A proline sits on a helix of a ketosteroid isomerase-like protein from Actinomycetes, its greasy ring flanked by small nonpolar side chains, with acids and arginines a little farther out. That patch was the site for a nanobody design, edited round by round. All structures and outcomes here came from a model's predictions, and none from an experiment.

The target: MGVVDDFRRTVLEKDVPAILATLSPDITFHSPVMPKPYRSRAAVAPLLTALAEVFEDFAYTAEFDGHSTEAVRPDVGSPRHALQFTATVDGKSITGMDVLATGDDGLISEVTVLVRPLTAAHSLARLVGRRMAEA

The starting nanobody: QVQLVESGGGLVQAGGSLRLSCAASGYPFSKYTMGWYRQAPGKERELVAGILDDPDDTYYADSVKGRFTISRDNAKNTVYLQMNSLKPEDTAVYYCAAIGPREGMERYWGQGTQVTVSS

Predicted starting complex, target first:
């Protein structure tokens, strides 16, 4: 059991402080809908809250283990974990992937969230953007 | 073995303030994430505020942001919730929770303390 399993479980519970506890203080979080990454637990917290509120019927459906292969990053060969999910957003089915990197402190140092299809992603962007503006 | 004991609840008029305390024992307090949750009658338990091992890493539900402040005193193994500008909608049983360090992330609950805000 590791930090990825903890992340998986706490996301399903929608428990934002517990999710944040799996993340490094130096976390880089790449939103499924915004181009600039969120850096720090404080920046990520309102995003996690918005995602937890917007996603309905969230479930993880597959899990993948791998490693970084790209030489342009200093972390070539570092572990990568991917958790495939399904959910509903604004009445539309959405499928996505949480790609996780672990750091030297044993916590998650980078998260990238990828989603499809485009029509559901547009709804996600609109609803998350509205909630983030109200935070 | 883990024990969480809430105190500080009570009856208060709208606009008033209360400070909740949660005294913890039986675990390495400084490494745990601590949270305050609440449950109103007929409602599901909801997260109110959380504080990580780094006391500057705090989280607040939108409904309490700007009015409530969570803090911790690692020397006293205590987490606090300062509740200002209280509204009748804040009426609930408030529970302290401890979330274990990464491996296993055991969750422990206190018995709860009643907060009632009258108009």
């Amino acid at each position: 059991m590791g930090v990825v399993d903890d992340f998986r479980r706490t996301v399903l519970e929608k428990d934002v402080p517990a999710i944040l506890a799996t993340l490094s203080p130096d976390i880089t979080f790449h939103s499924p809908v915004m181009p600039k990454p969120y850096r720090s637990r404080a920046a990520v917290a309102p995003l996690l809250t918005a995602l937890a509120e917007v996603f309905e019927d969230f479930a993880y459906t597959a899990e993948f283990d791998g490693h970084s292969t790209e030489a342009v990053r200093p972390d070539v060969g570092s572990p990568r974990h991917a958790l495939q999910f399904t959910a509903t957003v604004d009445g539309k089915s959405i499928t996505g992937m949480d790609v996780l990197a672990t750091g030297d402190d044993g916590l998650i140092s980078e998260v990238t969230v990828l989603v499809r299809p485009l029509t559901a992603a547009h709804s996600l962007a609109r609803l998350v953007g509205r909630r983030m503006a109200e935070a | 073995q883990v024990q969480l004991v809430e105190s500080g609840g009570g009856l208060v008029q709208a606009g008033g303030s209360l400070r909740l305390s949660c005294a913890a024992s039986g675990y390495p307090f400084s490494k745990y994430t601590m949270g305050w949750y609440r449950q109103a009658p007929g409602k599901e338990r909801e997260l109110v505020a959380g504080i990580l091992d780094d006391p500057d890493d705090t989280y607040y539900a939108d409904s309490v942001k700007g009015r409530f402040t969570i803090s911790r005193d690692n020397a006293k193994n205590t987490v606090y919730l300062q509740m200002n500008s209280l509204k009748p909608e804040d009426t609930a049983v408030y529970y302290c929770a401890a979330i274990g360090p990464r491996e296993g992330m055991e969750r422990y609950w206190g018995q709860g303390t009643q907060v009632t805000v009258s108009s």

Residues are numbered sequentially along each chain, without an antibody numbering scheme. At the start, binder T33, L47 and Y59 surrounded that proline, target P17. Binder D53 and D57 formed salt bridges with target R41, and binder R107 with target E13 and D15. Every edit below was made in the binder, on top of the current lead, which at first was this starting design.

Round 1 was G50V+L52F, both in CDR2. G50 only grazed target P17, while L52 lay against target L20 and R41. Predicted affinity decreased relative to the current lead. The model could not place the variant with confidence, so there were no new contacts to read. Both edits added bulk, and crowding was one possible cause.

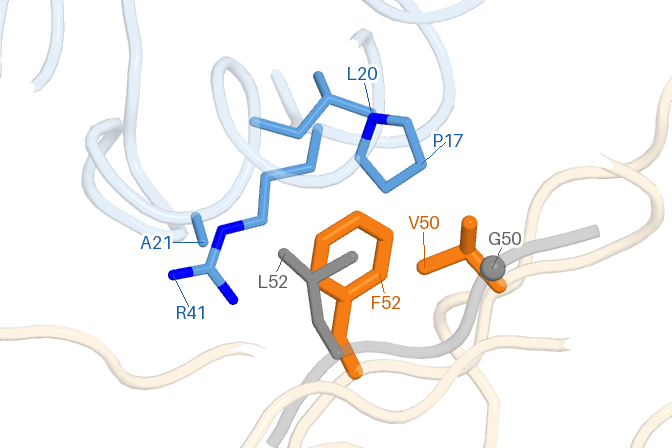
G50V+L52F near target P17, L20, A21 and R41, with old side chains in gray, new ones in orange and target residues in blue. These views use one predicted model apiece and draw its polar contacts as dashes; the description keeps to bonds found in a majority of the models.

Round 2 tried T33K+Y59F. T33, in CDR1, rested on target P17. Y59, in CDR2, covered target V16, P17 and T49 and hydrogen-bonded to T49. Honestly, the mutant looked like a step backward in the prediction. Its pose was uncertain too. A lysine charge beside a nonpolar ring may have been costly, as may the missing tyrosine hydroxyl, but the two could not be separated.

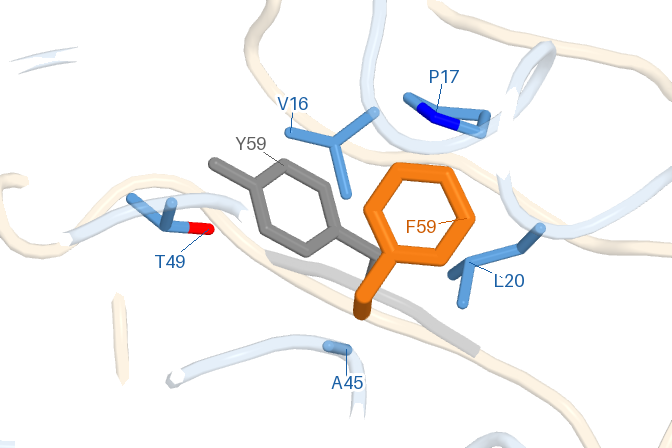
Y59F, with the variant laid onto the earlier design's pose, near target V16, P17, L20, A45 and T49.

Round 3 made a single edit, D57T, replacing a CDR2 aspartate that leaned on target R41 and paired with its charge. Binding rose sharply, per the model, and D57T entered the current lead. T57 gave up the salt bridge but still touched R41 and now reached target A42, while binder M105 let go of target A18. A small neutral side chain probably suited the alanine better, and with binder D53 already serving R41, a second acid may have added little.

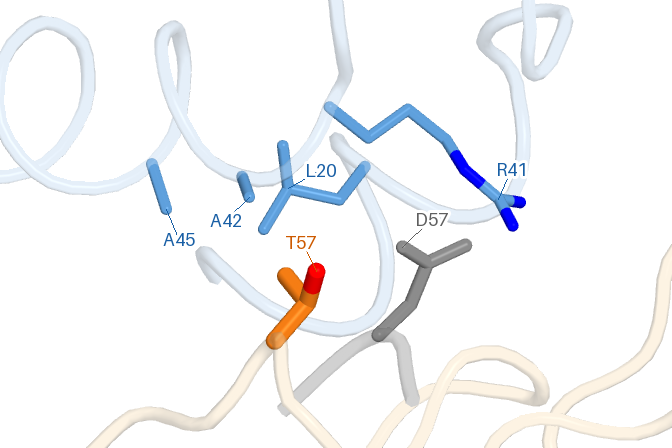
D57T beside target L20, R41, A42 and A45.

Round 4 combined T33I+M105L. T33 sat on target P17, and M105, in CDR3, lay across target D6, A21 and T22. The modelled complex was likely looser than with the current lead. I33 extended its reach to target L20 and A21, L105 kept the methionine's partners, and binder I99 moved from target A18 to P17. These contacts did not explain the decline.

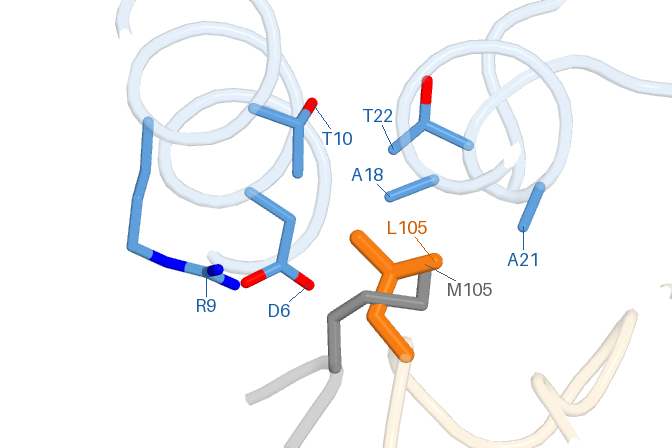
M105L among target D6, R9, T10, A18, A21 and T22.

Round 5 brought D54E+P101D. D54, in CDR2, just brushed target R41, and P101, in CDR3, just brushed target L107. Once these edits were in the sequence, computed affinity was lower. E54 did form a salt bridge with R41, but D101 found no lasting partner. An acid near a leucine, or the loss of proline's stiffness, may have outweighed the new charge pair.

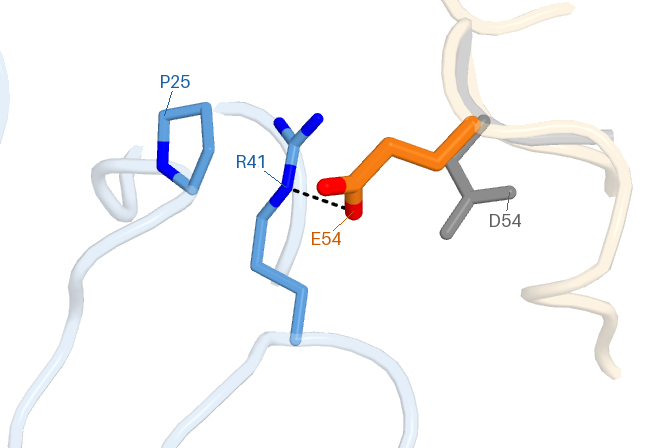
D54E near target P25 and R41.

Round 6 paired P101Y+M105L in CDR3, where the proline skimmed target L107 and the methionine touched target D6, A21 and T22. Predicted engagement of the target intensified greatly, and both edits were carried forward. Y101 spread over target V3, D6, A21, T22 and L107 and hydrogen-bonded to D6, while L105 settled on target A18.

The pose also shifted. Binder framework residues Y37 and L47 gained packing, against target D15 and P17 and against target V16 respectively. Binder T33 eased off P17, binder L52 left target L20, and binder D53 lost its salt bridge. The tyrosine, with a ring for nonpolar surface and a hydroxyl for the acid, was the more plausible driver, though it was not tested alone.

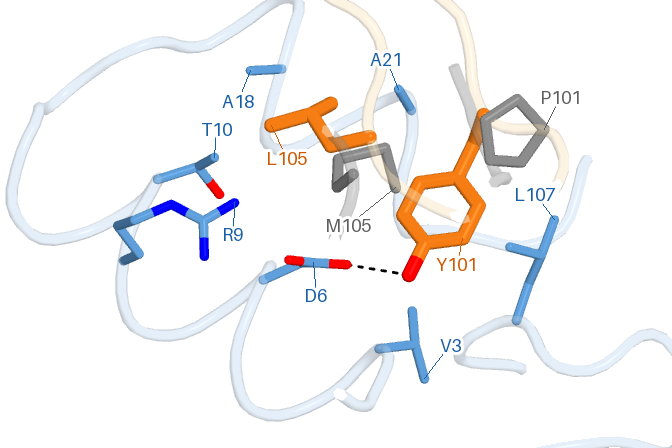
P101Y+M105L among target V3, D6, R9, T10, A18, A21 and L107.

Round 7 tested L52N+Y59D. In the current lead, L52 touched target R41 and A42, and Y59 lay over target V16, P17, L20 and A45. Predicted affinity decreased steeply, and no trustworthy pose emerged. Short polar side chains were presumably poor cover for this mostly nonpolar surface, and burying an aspartate would mean stripping away its water.

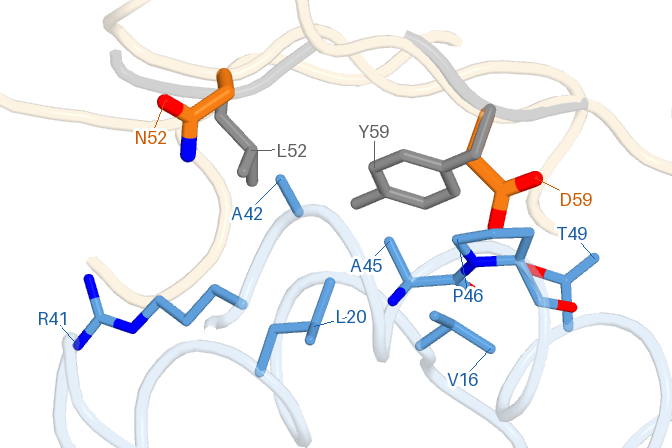
L52N+Y59D, with the variant laid onto the earlier design's pose, near target V16, L20, R41, A42, A45 and T49.

Round 8 was Y59H+R107S. Y59 covered that same nonpolar patch, and R107, in CDR3, bridged to target E13 and D15 while sitting near the like charge of target R9. In the model, this mutant looked like a long step backward. H59 held only V16 and P17, and S107 held nothing consistently. The pose moved, costing binder Y37 and L47 their packing on P17 and V16, although binder K65 gained a salt bridge with target E53. Thinner nonpolar cover and the arginine's lost charge pairs could both have contributed.

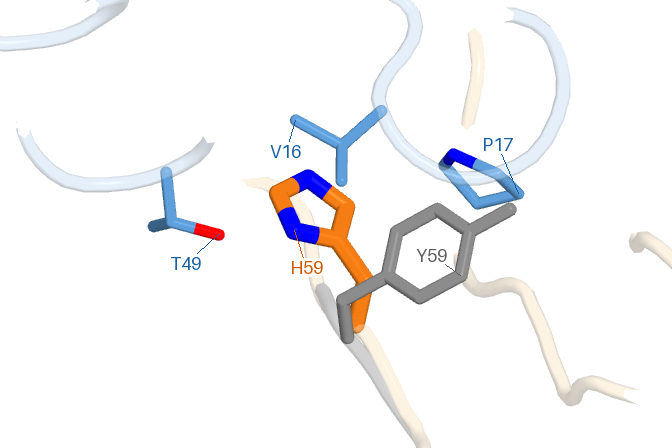
Y59H, with the old binder laid onto the new pose, near target V16, P17 and T49.

Round 9 tried G100F+R107I in CDR3. G100 made only glancing contact with target A21, and R107 paired with target E13 and D15. Binding dropped heavily, per the model. Neither new side chain kept a hold on the target, and binder Y37, L47 and Y59 slipped off target P17, V16 and L20 respectively. Isoleucine could not answer the acids, and replacing glycine may also have strained the loop.

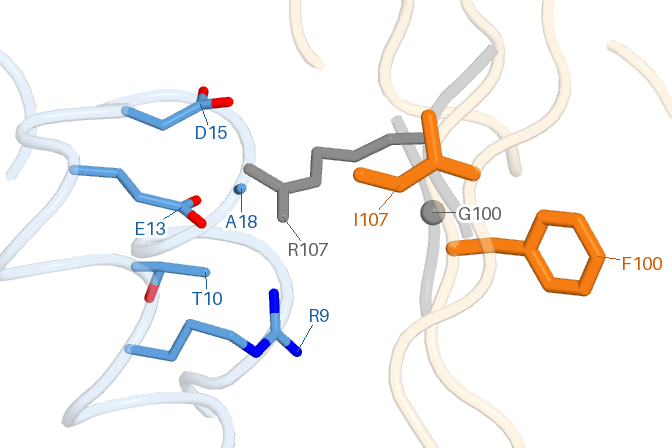
G100F+R107I near target R9, T10, E13, D15 and A18.

Round 10 put together T33I+D54E. By now T33 only grazed target P17, and D54 had no regular partner. The predicted complex was likely tighter than with the current lead, so both edits stayed. I33 nestled against target P17, L20 and A21, while E54 remained unengaged, which pointed to better nonpolar filling by the isoleucine without proving it. Each edit had appeared earlier in a losing pair, so the companion edit or the shifted pose seemed to matter.

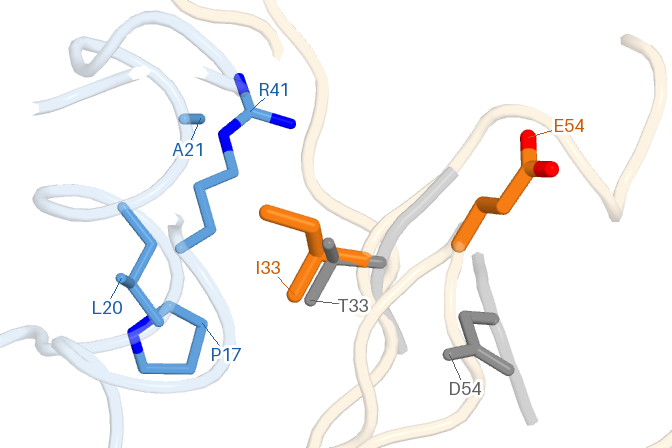
T33I+D54E near target P17, L20, A21 and R41.

Round 11 made Y101F+L105P. Y101 spanned target V3, D6, A21, T22 and L107, with its hydrogen bond to D6, and L105 rested on target A18. With these edits in place, expected affinity was much lower. F101 retained just a faint touch on L107, P105 lost its grip, and the pose shifted. Removing the hydroxyl may have unmoored the ring, or proline may have bent CDR3 away from the surface.

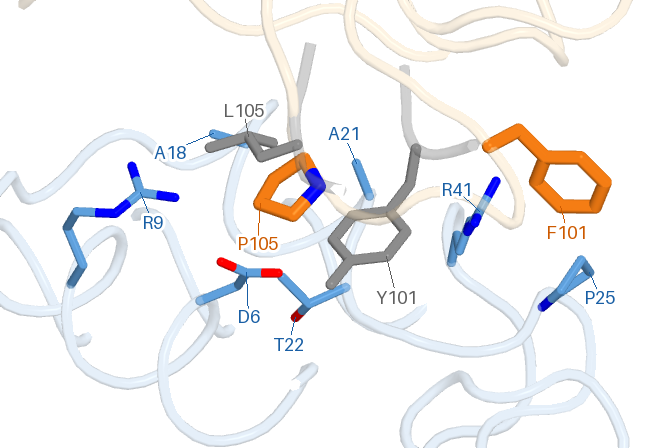
Y101F+L105P near target D6, R9, A18, A21 and T22.

Round 12 changed one CDR2 residue, D53S. In the current lead, the aspartate was again forming a salt bridge with target R41. Modelled engagement persisted about unchanged, and the edit was not kept. S53 made no stable contact, and binder D62 came away from target R131. The bridge was apparently worth little, perhaps because water competed well for both charges.

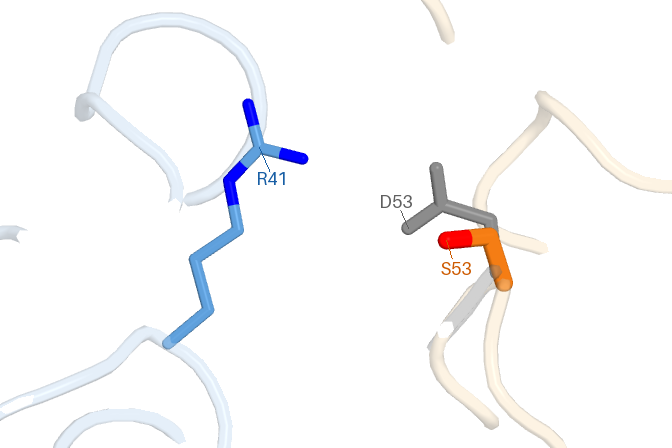
D53S beside target R41.

Round 13 tested R107G alone, at the arginine that paired with target E13 and D15 near target R9. Predicted affinity decreased against the current lead. G107 offered the target nothing, and no other contacts changed. This suggested that the salt bridges were worth more than any repulsion from R9, in keeping with the serine and isoleucine variants, though glycine's flexibility could also have played a part.

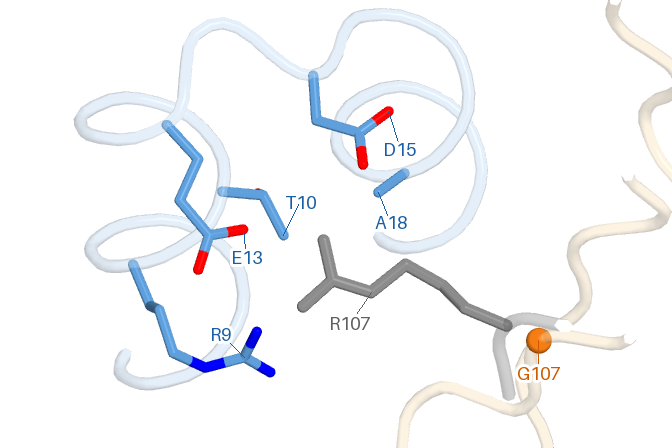
R107G near target R9, T10, E13, D15 and A18.

Round 14 was T57W, at a threonine that touched target A42. Frankly, the mutant looked like a major setback in the prediction. W57 reached target A42, A45 and P46, but binder Y37, L47 and Y59 lost their packing on target P17, V16 and L20 respectively. The large ring seemed to buy contact at the edge by prying the binder away from the centre.

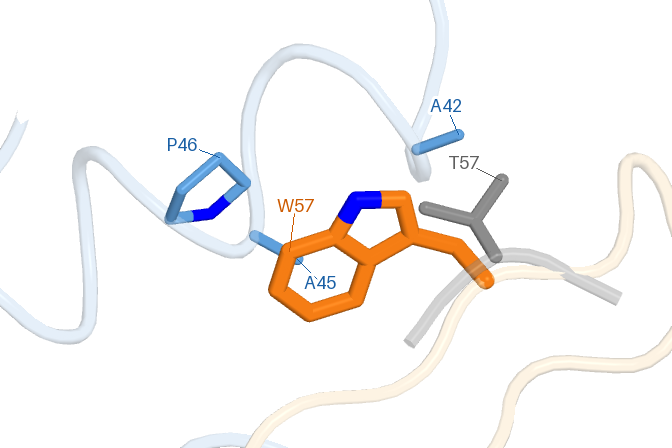
T57W against target A42, A45 and P46.

Round 15 tried Y59K+Y101F. Y59 covered target V16, P17, L20, A45 and P46, and Y101 lay in its patch around target D6. Binding fell a long way, per the model. K59 abandoned the nonpolar residues for target T49. F101 still touched target V3, D6 and L107 but lost A21, T22 and the hydrogen bond. A charge in a greasy spot and the missing hydroxyl were both plausible causes.

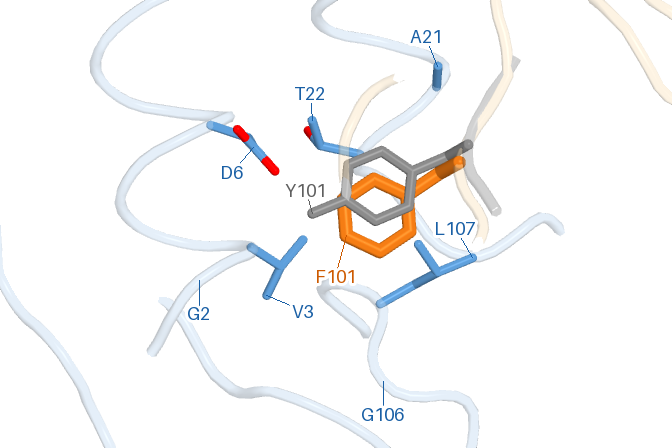
Y101F among target V3, D6, A21, T22 and L107.

Round 16 made Y59M on its own, again replacing the ring that stretched over target V16, P17, L20, A45 and P46. The computed complex was likely no different in strength from the current lead, which stayed as it was. M59 kept V16, L20 and A45, while binder Y37 lost touch with P17. A flexible nonpolar chain could apparently do the ring's job here.

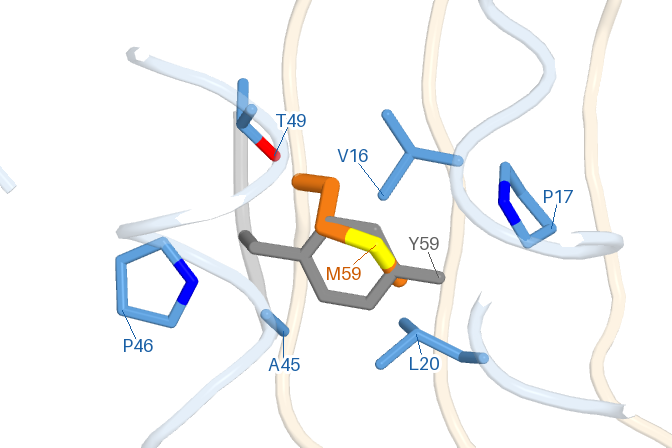
Y59M among target V16, P17, L20, A45, P46 and T49.

Round 17 tested Y59I, at the same tyrosine over the patch from target V16 to P46. Once it was in the sequence, predicted affinity was essentially unchanged, and the tyrosine was retained. I59 touched target V16, P17 and A45, and binder L52 took over target L20. As with methionine, nonpolar cover seemed to count for more than an aromatic ring or a hydroxyl.

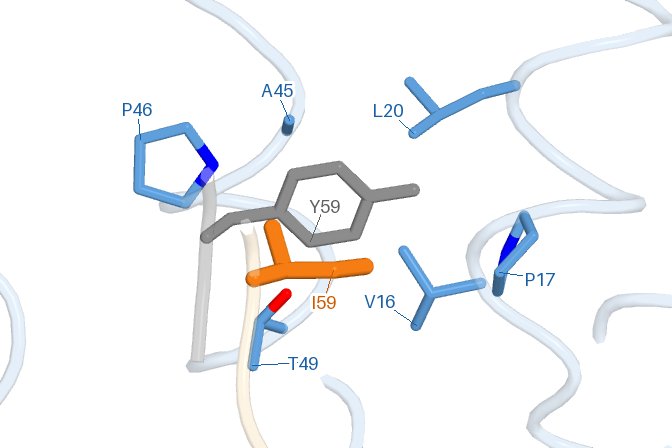
Y59I among target V16, P17, L20, A45, P46 and T49.

The best design overall was the one from round 10, carrying T33I+D54E+D57T+P101Y+M105L. It was predicted to bind far better than the start, with a confidently modelled interface.

Its sequence: QVQLVESGGGLVQAGGSLRLSCAASGYPFSKYIMGWYRQAPGKERELVAGILDEPDTTYYADSVKGRFTISRDNAKNTVYLQMNSLKPEDTAVYYCAAIGYREGLERYWGQGTQVTVSS

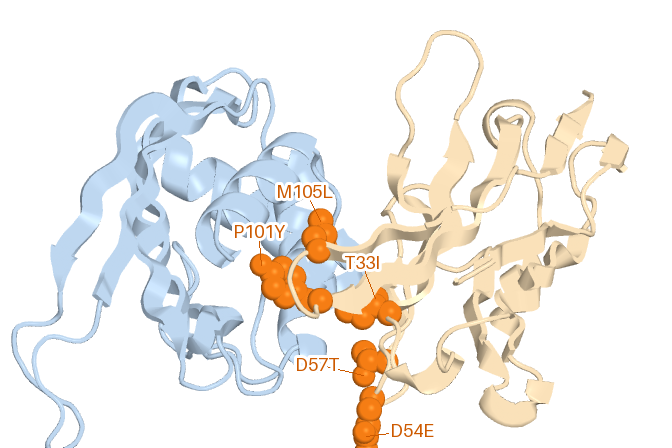
The whole final complex, with the target in pale blue, the binder in pale orange and the side chains that differ from the start as orange spheres.

What the predictions favored, above all, was close nonpolar cover of target V16, P17, L20 and A21, supplied by binder I33, Y37, L47 and Y59. At binder position 59, tyrosine, methionine and isoleucine served about equally. Variants with aspartate, histidine or lysine there fared far worse, and the one with phenylalanine also lost, though each carried a second edit.

In the binder's CDR3, the predictions favored tyrosine at 101, reaching target V3, A21, T22 and L107 and hydrogen-bonding to target D6, alongside leucine at 105. They also favored arginine at 107, facing target E13 and D15. Near target R41 and A42, they preferred a small neutral threonine at binder position 57, and salt bridges to R41 looked dispensable.

The things to avoid, by the same predictions, were charge over the nonpolar centre, loss of the binder's arginine or its Y101 hydroxyl, and bulk at the rim that added contacts while loosening the fit around target P17.